Biochemist: A phenylalanine sits in a loop of our target, a pyridoxamine 5'-phosphate oxidase family protein from Candidatus Avoscillospira, with helical leucines and loop aspartates nearby. The binder for this site is an antibody Fv.

The target sequence is: MRRADREIGDVTQKMEVLRRCKVVHLAMVDGQGLYSLPLSFGCQVEGERLTLYLHSAKEGRKVDILRAGCQVGFSMVSAAALAEGKTPCSYSCHYESLVGSGWAEEVTDAEEKCRALGAILRHQAGVDADFTEAMAESVAVFRIRVTELTGKARR

The starting design is: VH: QVHLVQSGAEVKEPGSSVTVSCKASGGTFSTLVISWVRQAPGQGLEWMGGIIRIFDMTTSAQRFQGRVTFTADESTTTVYMDLSSLRSDDTAVYYCARVGSIYDEKKLPLGAYVFLSWGQGTLVTVSS VL: EIVMTQSPATLSLSSGERATLSCRASRSVRNALAWYQQKPGQAPRLLIYDASNRATGFSARFAGSGSGTEFTLTISSLQSEDSAIYYCQQSVEKLDFTFGQGTKVEIK

The two are predicted to dock like this:
């Protein structure tokens, strides 16, 4: 953090930023090198533990990386707005962001897969649904057990 | 605000199929949950099913299973309802509607599901 | 399936009167009940959610109450623009919705 007035230290404030974020930019490594892509996500909080849930097609580079488990980095931005200045040099960007890391792996337990799809839907659309195991079989599901989370805001 | 605009009225023969379109604007199309509800002349509202856009998953009411299909086109932000094997009691106004819940600012989503935005309706008439 | 039953089928009242509409569920829906107003030739419009919370754009004349299996919509001073059909809808069954058959409110 370059400036203390941009840091979000309170866990509750970080969770409010998370709730406003819709896309996580996930960073991974494989034998071909660095790989990064945006994904829709859901989350679950149990006590002090944060889990991110992701879904994807059942095949692809990210599936190959994440299936066996690996460390990942991530970032997300909830709001970005241009703040007009009197000159081009005085323009600024208002934003809230989170940066973090954790352990990612595939969710293979059918019951957890259904709960993960529910968490993703609730986060993305504000709707709850019961997912059957048959529905869950059509997608791959991953979880990130978050170990580091840093927040910033420029207001 | 999500706005839903539907295709125009249709007249169909028994045994044929109909496709009703529902174009969404506003909001984020890839995360919408869209239901279809129909209303026969002088009758009440009947939920038919719908689509969960983020997963491209669909549900249908049991009485329509095997006859109704829901699809979506991301490039046009449009969802479609296809109803096959039409019969005279399928004559109705067909509505698309966005499903959602209303947040209290101090609470997590309540889990209550309501139809927040409705299309204007599409009259489908099946000749007897 | 949860069956929603509304009464009366038609309610004919004079302007300024109090209208009382009932909705009964075949089993508990807790507070997950909504009311919709539908005027002739229009789509339904959300009126009440979570049994008692009024949607934006509706007068305080509209009030919802009840829980479990018994619900009431009250219009405290009926106006001519309130002439419509009112539907209750349960949402306790996730993405599997049922509506009552409707109550038509008419102004004499």

How do they meet?

Structural biologist: Every structure and binding effect here is a computed prediction, not a measurement. With each chain numbered sequentially, that phenylalanine is target Phe131. Heavy CDR2 covers it along with target Leu117, Ile120 and Leu121, while both CDR3 loops meet the target stretch from Gly126 to Asp130.

Biochemist: Heavy Phe55 rests against target His55, Leu117, Ile120 and Phe131, and light Leu95 against target Ala129. What is the net effect of heavy Phe55 to Leu with light Leu95 to Phe?

Structural biologist: A large predicted loss in binding, so the starting design remains the parent, the best so far on which each candidate builds. No reliable pose emerges. Leucine may underfill the ring's space, but either replacement could be responsible.

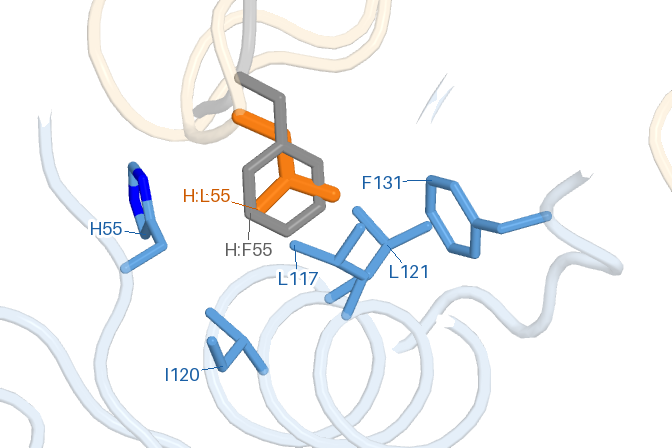
Heavy Phe55 to Leu near target His55, Leu117 and Phe131, with the old side chain gray, the new one orange and target residues blue. Here and below, any dashes link polar atoms that lie close in one sampled model; some don't hold up in repeat predictions, and the text doesn't count them.

Biochemist: Light Lys94 lies along target Asp128 and Ala129 and forms a salt bridge with Asp130. Is light Lys94 to Asn, with heavy Phe55 to His, expected to enhance or reduce affinity?

Structural biologist: It is expected to reduce it sharply, and the complex cannot be placed with confidence. Plausibly, a polar ring suits the greasy patch poorly, and neutral asparagine gives up the attraction to the aspartates.

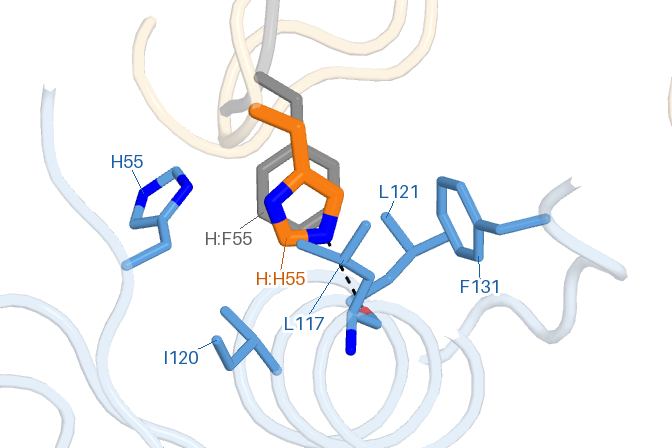
Heavy Phe55 to His, with target His55, Ile120 and Phe131.

Biochemist: Heavy Ser101 hydrogen-bonds to the backbone of target Gly126. If the binder carried heavy Ser101 to Ala and light Lys94 to Ser, would binding get stronger?

Structural biologist: No, it is predicted to weaken greatly. The alanine only grazes target Gly126, and the new serine hardly reaches target Asp128, Ala129 or Asp130. Losing the hydrogen bond, the salt bridge or both probably explains it.

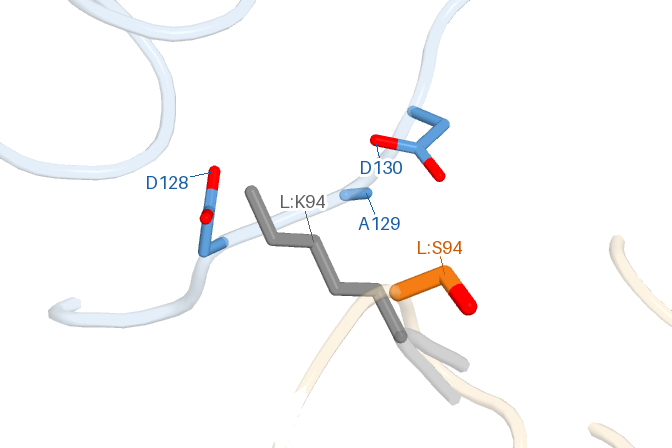
Light Lys94 to Ser beside target Asp128, Ala129 and Asp130.

Biochemist: Heavy Val99 just brushes target Val127. Is heavy Val99 to Trp, with heavy Phe55 to Gln in the hydrophobic patch, likely to strengthen binding?

Structural biologist: No, predicted binding is much weaker. Tryptophan does settle against target Val127, and glutamine touches target His55, Leu117 and Phe131 while hydrogen-bonding to the Leu117 backbone. But the pose shifts and the Ile120 contact goes. A polar bond may be poor compensation for a buried ring, or tryptophan may displace the binder.

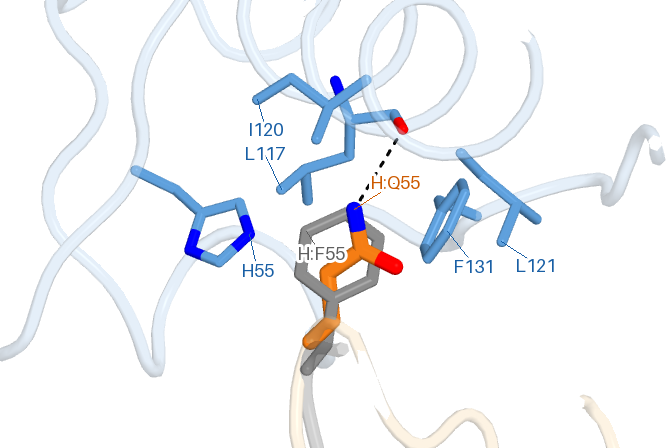
Heavy Phe55 to Gln among target His55, Leu117, Ile120 and Phe131.

Biochemist: Heavy Gly100 makes only glancing contact with target Gly126 and Val127. Do you estimate that heavy Gly100 to Tyr with heavy Phe55 to Ala improves, impairs or maintains binding?

Structural biologist: It likely impairs it severely, and the prediction offers no trustworthy arrangement. Alanine would leave most of the ring's space empty, and tyrosine may not fit where glycine does.

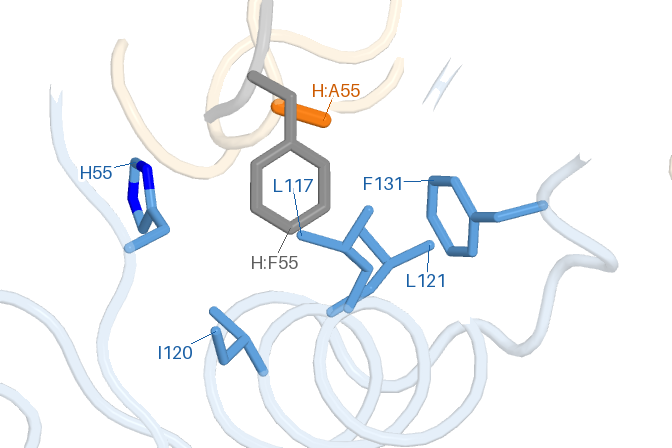
Heavy Phe55 to Ala, laid onto the parent's pose, with target Leu117, Ile120 and Phe131.

Biochemist: Heavy Ile52 contacts target Leu121 and Phe131. What is the net effect of heavy Ile52 to Leu together with light Lys94 to Asp at the salt bridge?

Structural biologist: A large computed loss, with no dependable pose. I suspect repulsion between the new aspartate and target Asp128 and Asp130, though leucine's different branching could also matter.

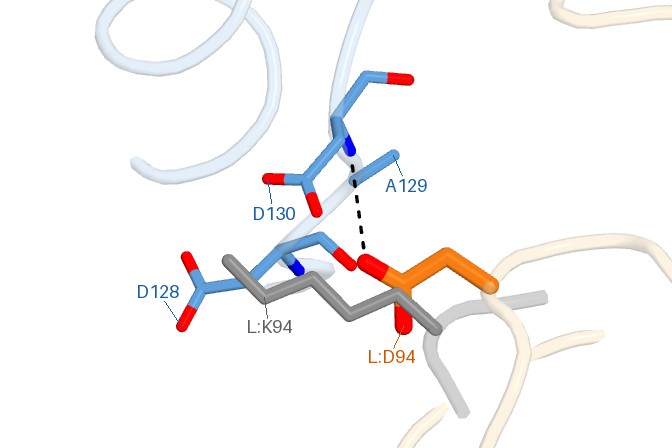
Light Lys94 to Asp near target Asp128, Ala129 and Asp130.

Biochemist: Heavy Ile54 leans on target His55 and Gln124. Should we expect heavy Ile54 to Tyr, with light Leu95 to Tyr beside target Ala129, to enhance or reduce affinity?

Structural biologist: Expect a steep reduction. Heavy Tyr54 hydrogen-bonds to target Ser40 and His55 and contacts Ile120 and Gln124, but light Tyr95 only skims target Asp130. Heavy Thr31 loses target Gln124, and light Lys94 trades packing on target Ala129 for Asp130. The bulkier rings may unsettle their neighbors.

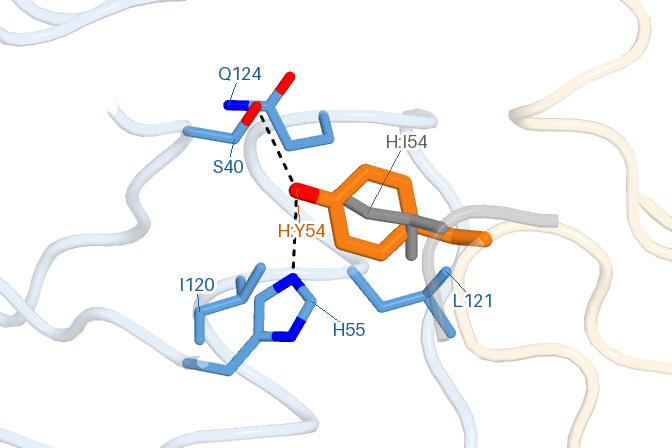
Heavy Ile54 to Tyr with target Ser40, His55, Ile120 and Gln124.

Biochemist: In the parent, heavy Thr31 touches target Gln124. Would heavy Thr31 to Gln plus heavy Phe55 to Pro make binding stronger?

Structural biologist: No, it is modelled as far weaker, and the binder's placement is uncertain. Proline removes the aromatic ring and restricts the backbone, which could distort heavy CDR2. The glutamine's share is unknown.

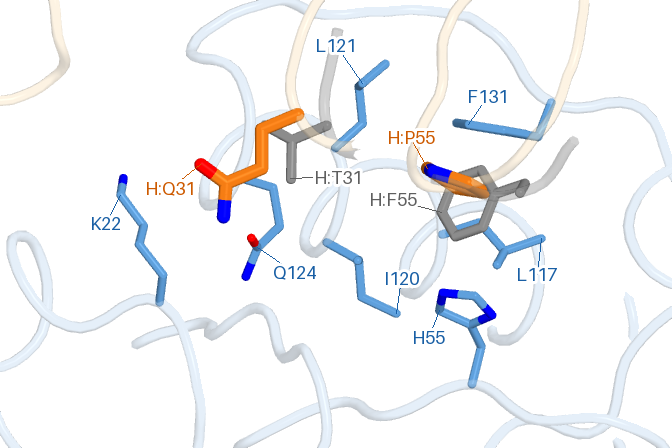
Heavy Phe55 to Pro and Thr31 to Gln, with target His55, Gln124 and Phe131.

Biochemist: Heavy Met57 lies against target Phe131 and Met135. Heavy Pro109 rests on target Arg122 and hydrogen-bonds to it through its own backbone. Are heavy Met57 to His and Pro109 to Asp likely to strengthen binding?

Structural biologist: No, they are predicted to weaken it greatly, leaving no clear pose. Aspartate near arginine sounds attractive, but proline may be shaping the loop, and histidine may match the nonpolar surface less well than flexible methionine.

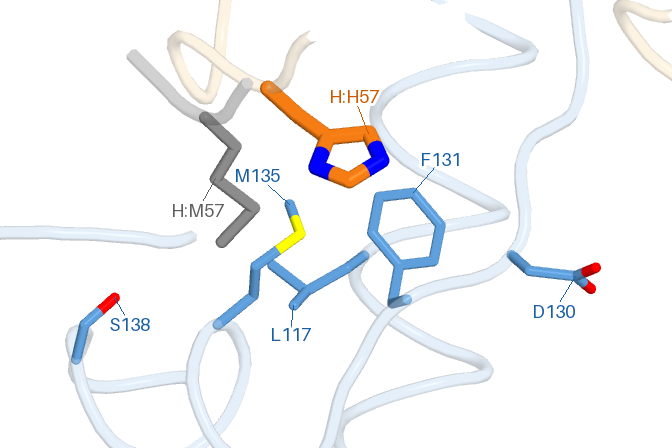
Heavy Met57 to His near target Leu117, Phe131 and Met135.

Biochemist: What is your estimate for heavy Thr31 to Ile, at target Gln124, with heavy Ile52 to Tyr, at target Leu121 and Phe131?

Structural biologist: It likely improves binding, by the prediction, and this candidate becomes the parent. Heavy Tyr52 spreads across target Leu121, Ala129, Phe131 and Met135, while heavy Ile31 only brushes target Gln124 and Ala125. Heavy Phe55 gains target Leu121 and heavy Met57 gains target Leu117, although heavy Tyr113 and light Leu95 lose some packing. Broader hydrophobic coverage may help, but neither replacement is tested alone.

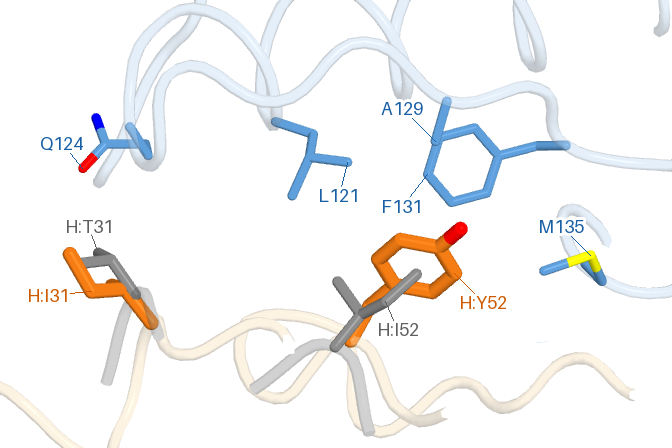
Heavy Ile52 to Tyr and Thr31 to Ile, with target Leu121, Gln124, Phe131 and Met135.

Biochemist: Heavy Tyr113 now sits against target Val127, and heavy Ile102 has no lasting target contact. What is the net effect of heavy Ile102 to Phe and Tyr113 to Asn?

Structural biologist: A predicted net gain, and both carry forward. Heavy Asn113 hydrogen-bonds to the backbone of target Asp128, while heavy Phe102 finds no regular partner. Heavy Ser101 adds a backbone-to-backbone bond with target Gly126, heavy Leu110 meets target Arg122, and heavy Ile31 meets target Gln124, though some other contacts fade. The smaller asparagine may let heavy CDR3 settle closer, or the phenylalanine may act indirectly.

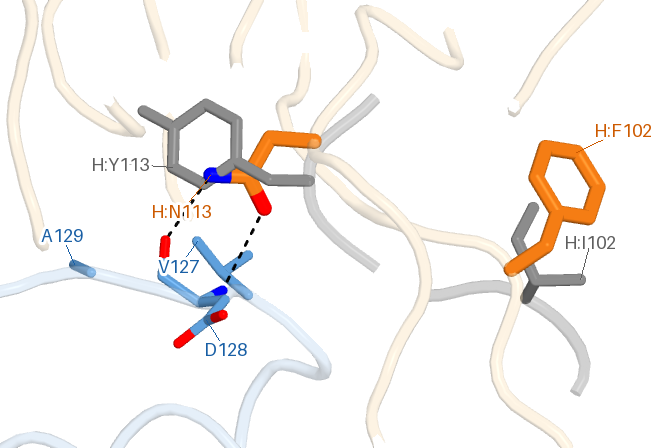
Heavy Tyr113 to Asn and Ile102 to Phe, with target Val127, Asp128 and Ala129.

Biochemist: Here heavy Ile54 touches target His55 and Gln124, its backbone hydrogen-bonding to that histidine, and light Leu95 touches target Ala129. Is heavy Ile54 to Leu with light Leu95 to Val expected to be enhancing or reducing?

Structural biologist: It is expected to be neither, so the parent stays. The leucine contacts target Ile120, Leu121 and Gln124, and the valine keeps target Ala129. New packing elsewhere may offset losses that include the salt bridge from light Lys94 to target Asp130.

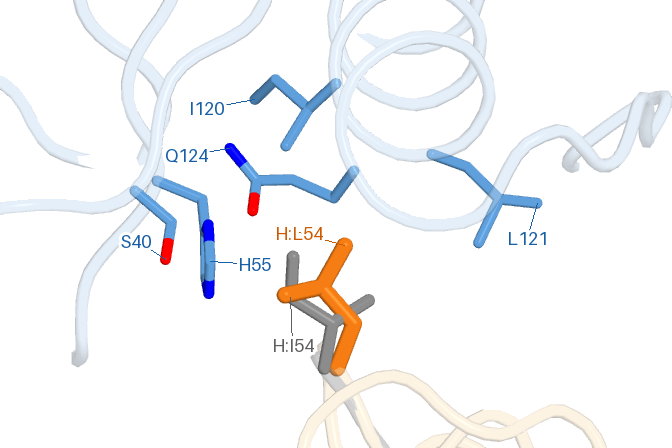
Heavy Ile54 to Leu among target His55, Ile120, Leu121 and Gln124.

Biochemist: In this parent, heavy Tyr52 rests on just target Leu121, and heavy Asn113 bonds to the target Asp128 backbone. If the binder carried heavy Tyr52 to Ile and Asn113 to Tyr, would binding strengthen?

Structural biologist: No, it is computed to weaken greatly. Isoleucine contacts target Leu121 and Phe131, and tyrosine contacts target Val127 and Asp128, hydrogen-bonding to the latter. However, heavy Leu110 leaves target Gly126 and Val127, and light Lys94 loses its bridge to target Asp130. The bulky tyrosine may hinder its neighbors' fit against the loop.

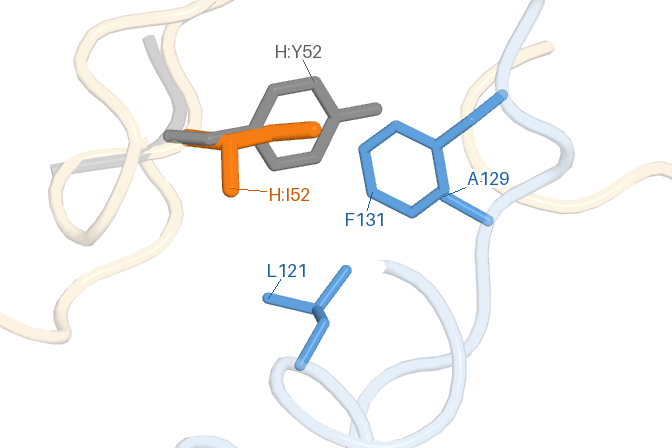
Heavy Tyr52 to Ile beside target Leu121, Ala129 and Phe131.

Biochemist: Heavy Val33 meets target Val127. Is heavy Val33 to Thr, with heavy Tyr52 to Asn at target Leu121, likely to strengthen binding?

Structural biologist: No, the prediction is weaker binding. Both new residues keep those partners, but heavy Met57 loses target Val139 and heavy Leu110 loses target Val127. Polar groups probably pay a price for shedding water against these nonpolar side chains.

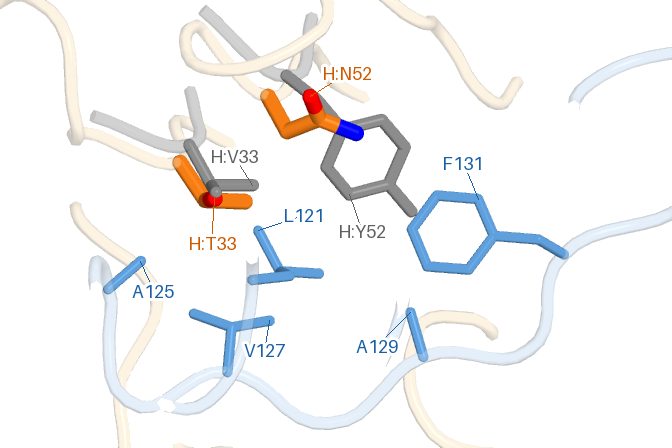
Heavy Tyr52 to Asn and Val33 to Thr, with target Leu121, Val127 and Phe131.

Biochemist: Take heavy Tyr52 to Phe, again at target Leu121, with heavy Ile54 to Val, at target His55 and Gln124. Does that improve, impair or maintain binding?

Structural biologist: It likely maintains predicted binding, and the parent is unchanged. Phenylalanine reaches target Leu121, Ala129 and Phe131, while the shorter valine has only faint contact with its target neighbors. The tyrosine hydroxyl seems dispensable, although opposing effects could be cancelling.

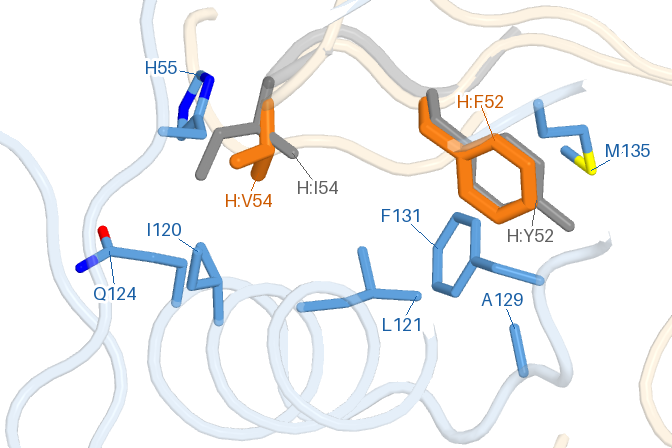
Heavy Tyr52 to Phe and Ile54 to Val, with target His55, Leu121, Gln124 and Phe131.

Biochemist: Light Glu93 has no consistent target contact. What is the net effect of light Glu93 to Gly with heavy Tyr52 to Ile, beside target Leu121?

Structural biologist: A net gain in predicted binding, making this the parent. Isoleucine contacts target Leu121 and Phe131, while glycine has no steady partner, so contacts explain little. Removing a negative charge near the acidic target loop, or loosening light CDR3, might help. Since heavy Ile52 is acceptable here, the earlier double reversion probably suffers from heavy Tyr113.

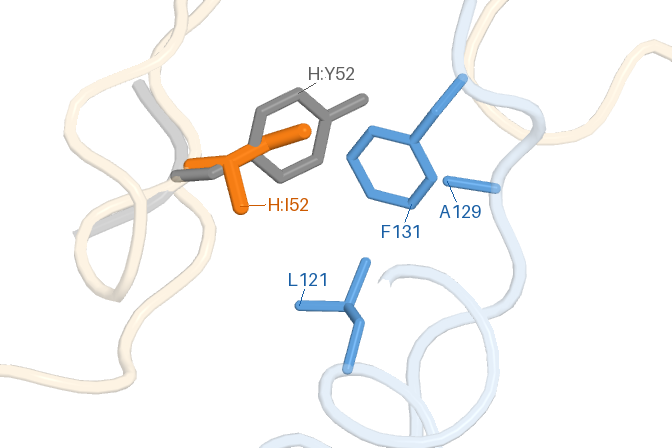
Heavy Tyr52 to Ile with target Leu121, Ala129 and Phe131.

Biochemist: Heavy Phe55 still contacts target His55, Leu117, Ile120 and Phe131, and light Leu95 now touches target Val127 and Ala129. Is heavy Phe55 to Asn with light Leu95 to Met expected to enhance or reduce affinity?

Structural biologist: It is expected to reduce it greatly. Asparagine keeps target Phe131 and hydrogen-bonds to the target Met135 backbone but abandons the ring's other partners, and methionine only skims the target loop. Heavy Ile54 also loses its bond to target His55. An underfilled hydrophobic patch is again a plausible cause.

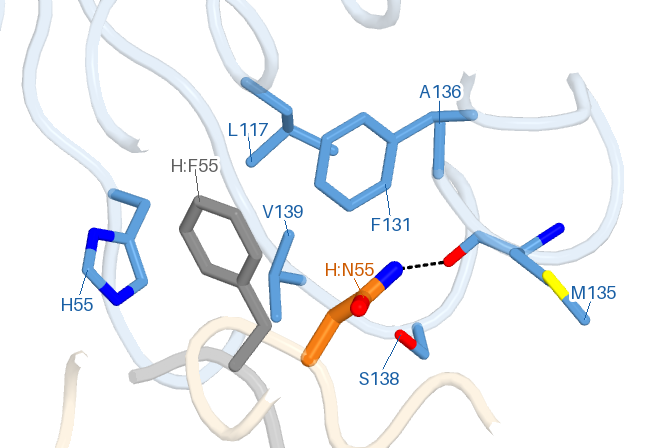
Heavy Phe55 to Asn near target His55, Leu117, Phe131 and Met135.

Biochemist: Which design comes out best overall?

Structural biologist: The one carrying heavy Thr31 to Ile, Ile102 to Phe and Tyr113 to Asn, plus light Glu93 to Gly, with heavy Ile52 restored. It is predicted to bind far better than the start, with a confidently modelled interface.

Its sequence is: VH: QVHLVQSGAEVKEPGSSVTVSCKASGGTFSILVISWVRQAPGQGLEWMGGIIRIFDMTTSAQRFQGRVTFTADESTTTVYMDLSSLRSDDTAVYYCARVGSFYDEKKLPLGANVFLSWGQGTLVTVSS VL: EIVMTQSPATLSLSSGERATLSCRASRSVRNALAWYQQKPGQAPRLLIYDASNRATGFSARFAGSGSGTEFTLTISSLQSEDSAIYYCQQSVGKLDFTFGQGTKVEIK

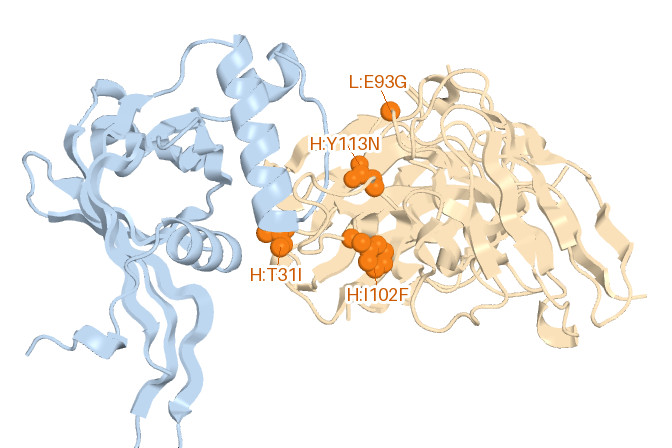
The whole final complex, with the target pale blue, the binder pale orange and side chains that differ from the start as orange spheres.

Biochemist: So what does this target want from a binder?

Structural biologist: The predictions favor a hydrophobic heavy CDR2 over target Leu117, Ile120, Leu121 and Phe131, with heavy Phe55 at its center and heavy Met57 alongside. Heavy position 52 accepts isoleucine, tyrosine or phenylalanine, and heavy position 54 suits an aliphatic side chain.

Along the target loop, they favor small hydrogen-bonding residues, heavy Ser101 and Asn113, at the backbone of target Gly126 and Asp128. Nonpolar heavy Val33, Val99 and Leu110 and light Leu95 surround target Val127, and positive light Lys94 faces target Asp128 and Asp130.

They argue against replacing heavy Phe55 or light Lys94, since every such candidate fares far worse, and against small polar groups in the hydrophobic patch or large rings at heavy 54, heavy 113 and light 95. Because the replacements all come in pairs, each of these single-position preferences remains an inference.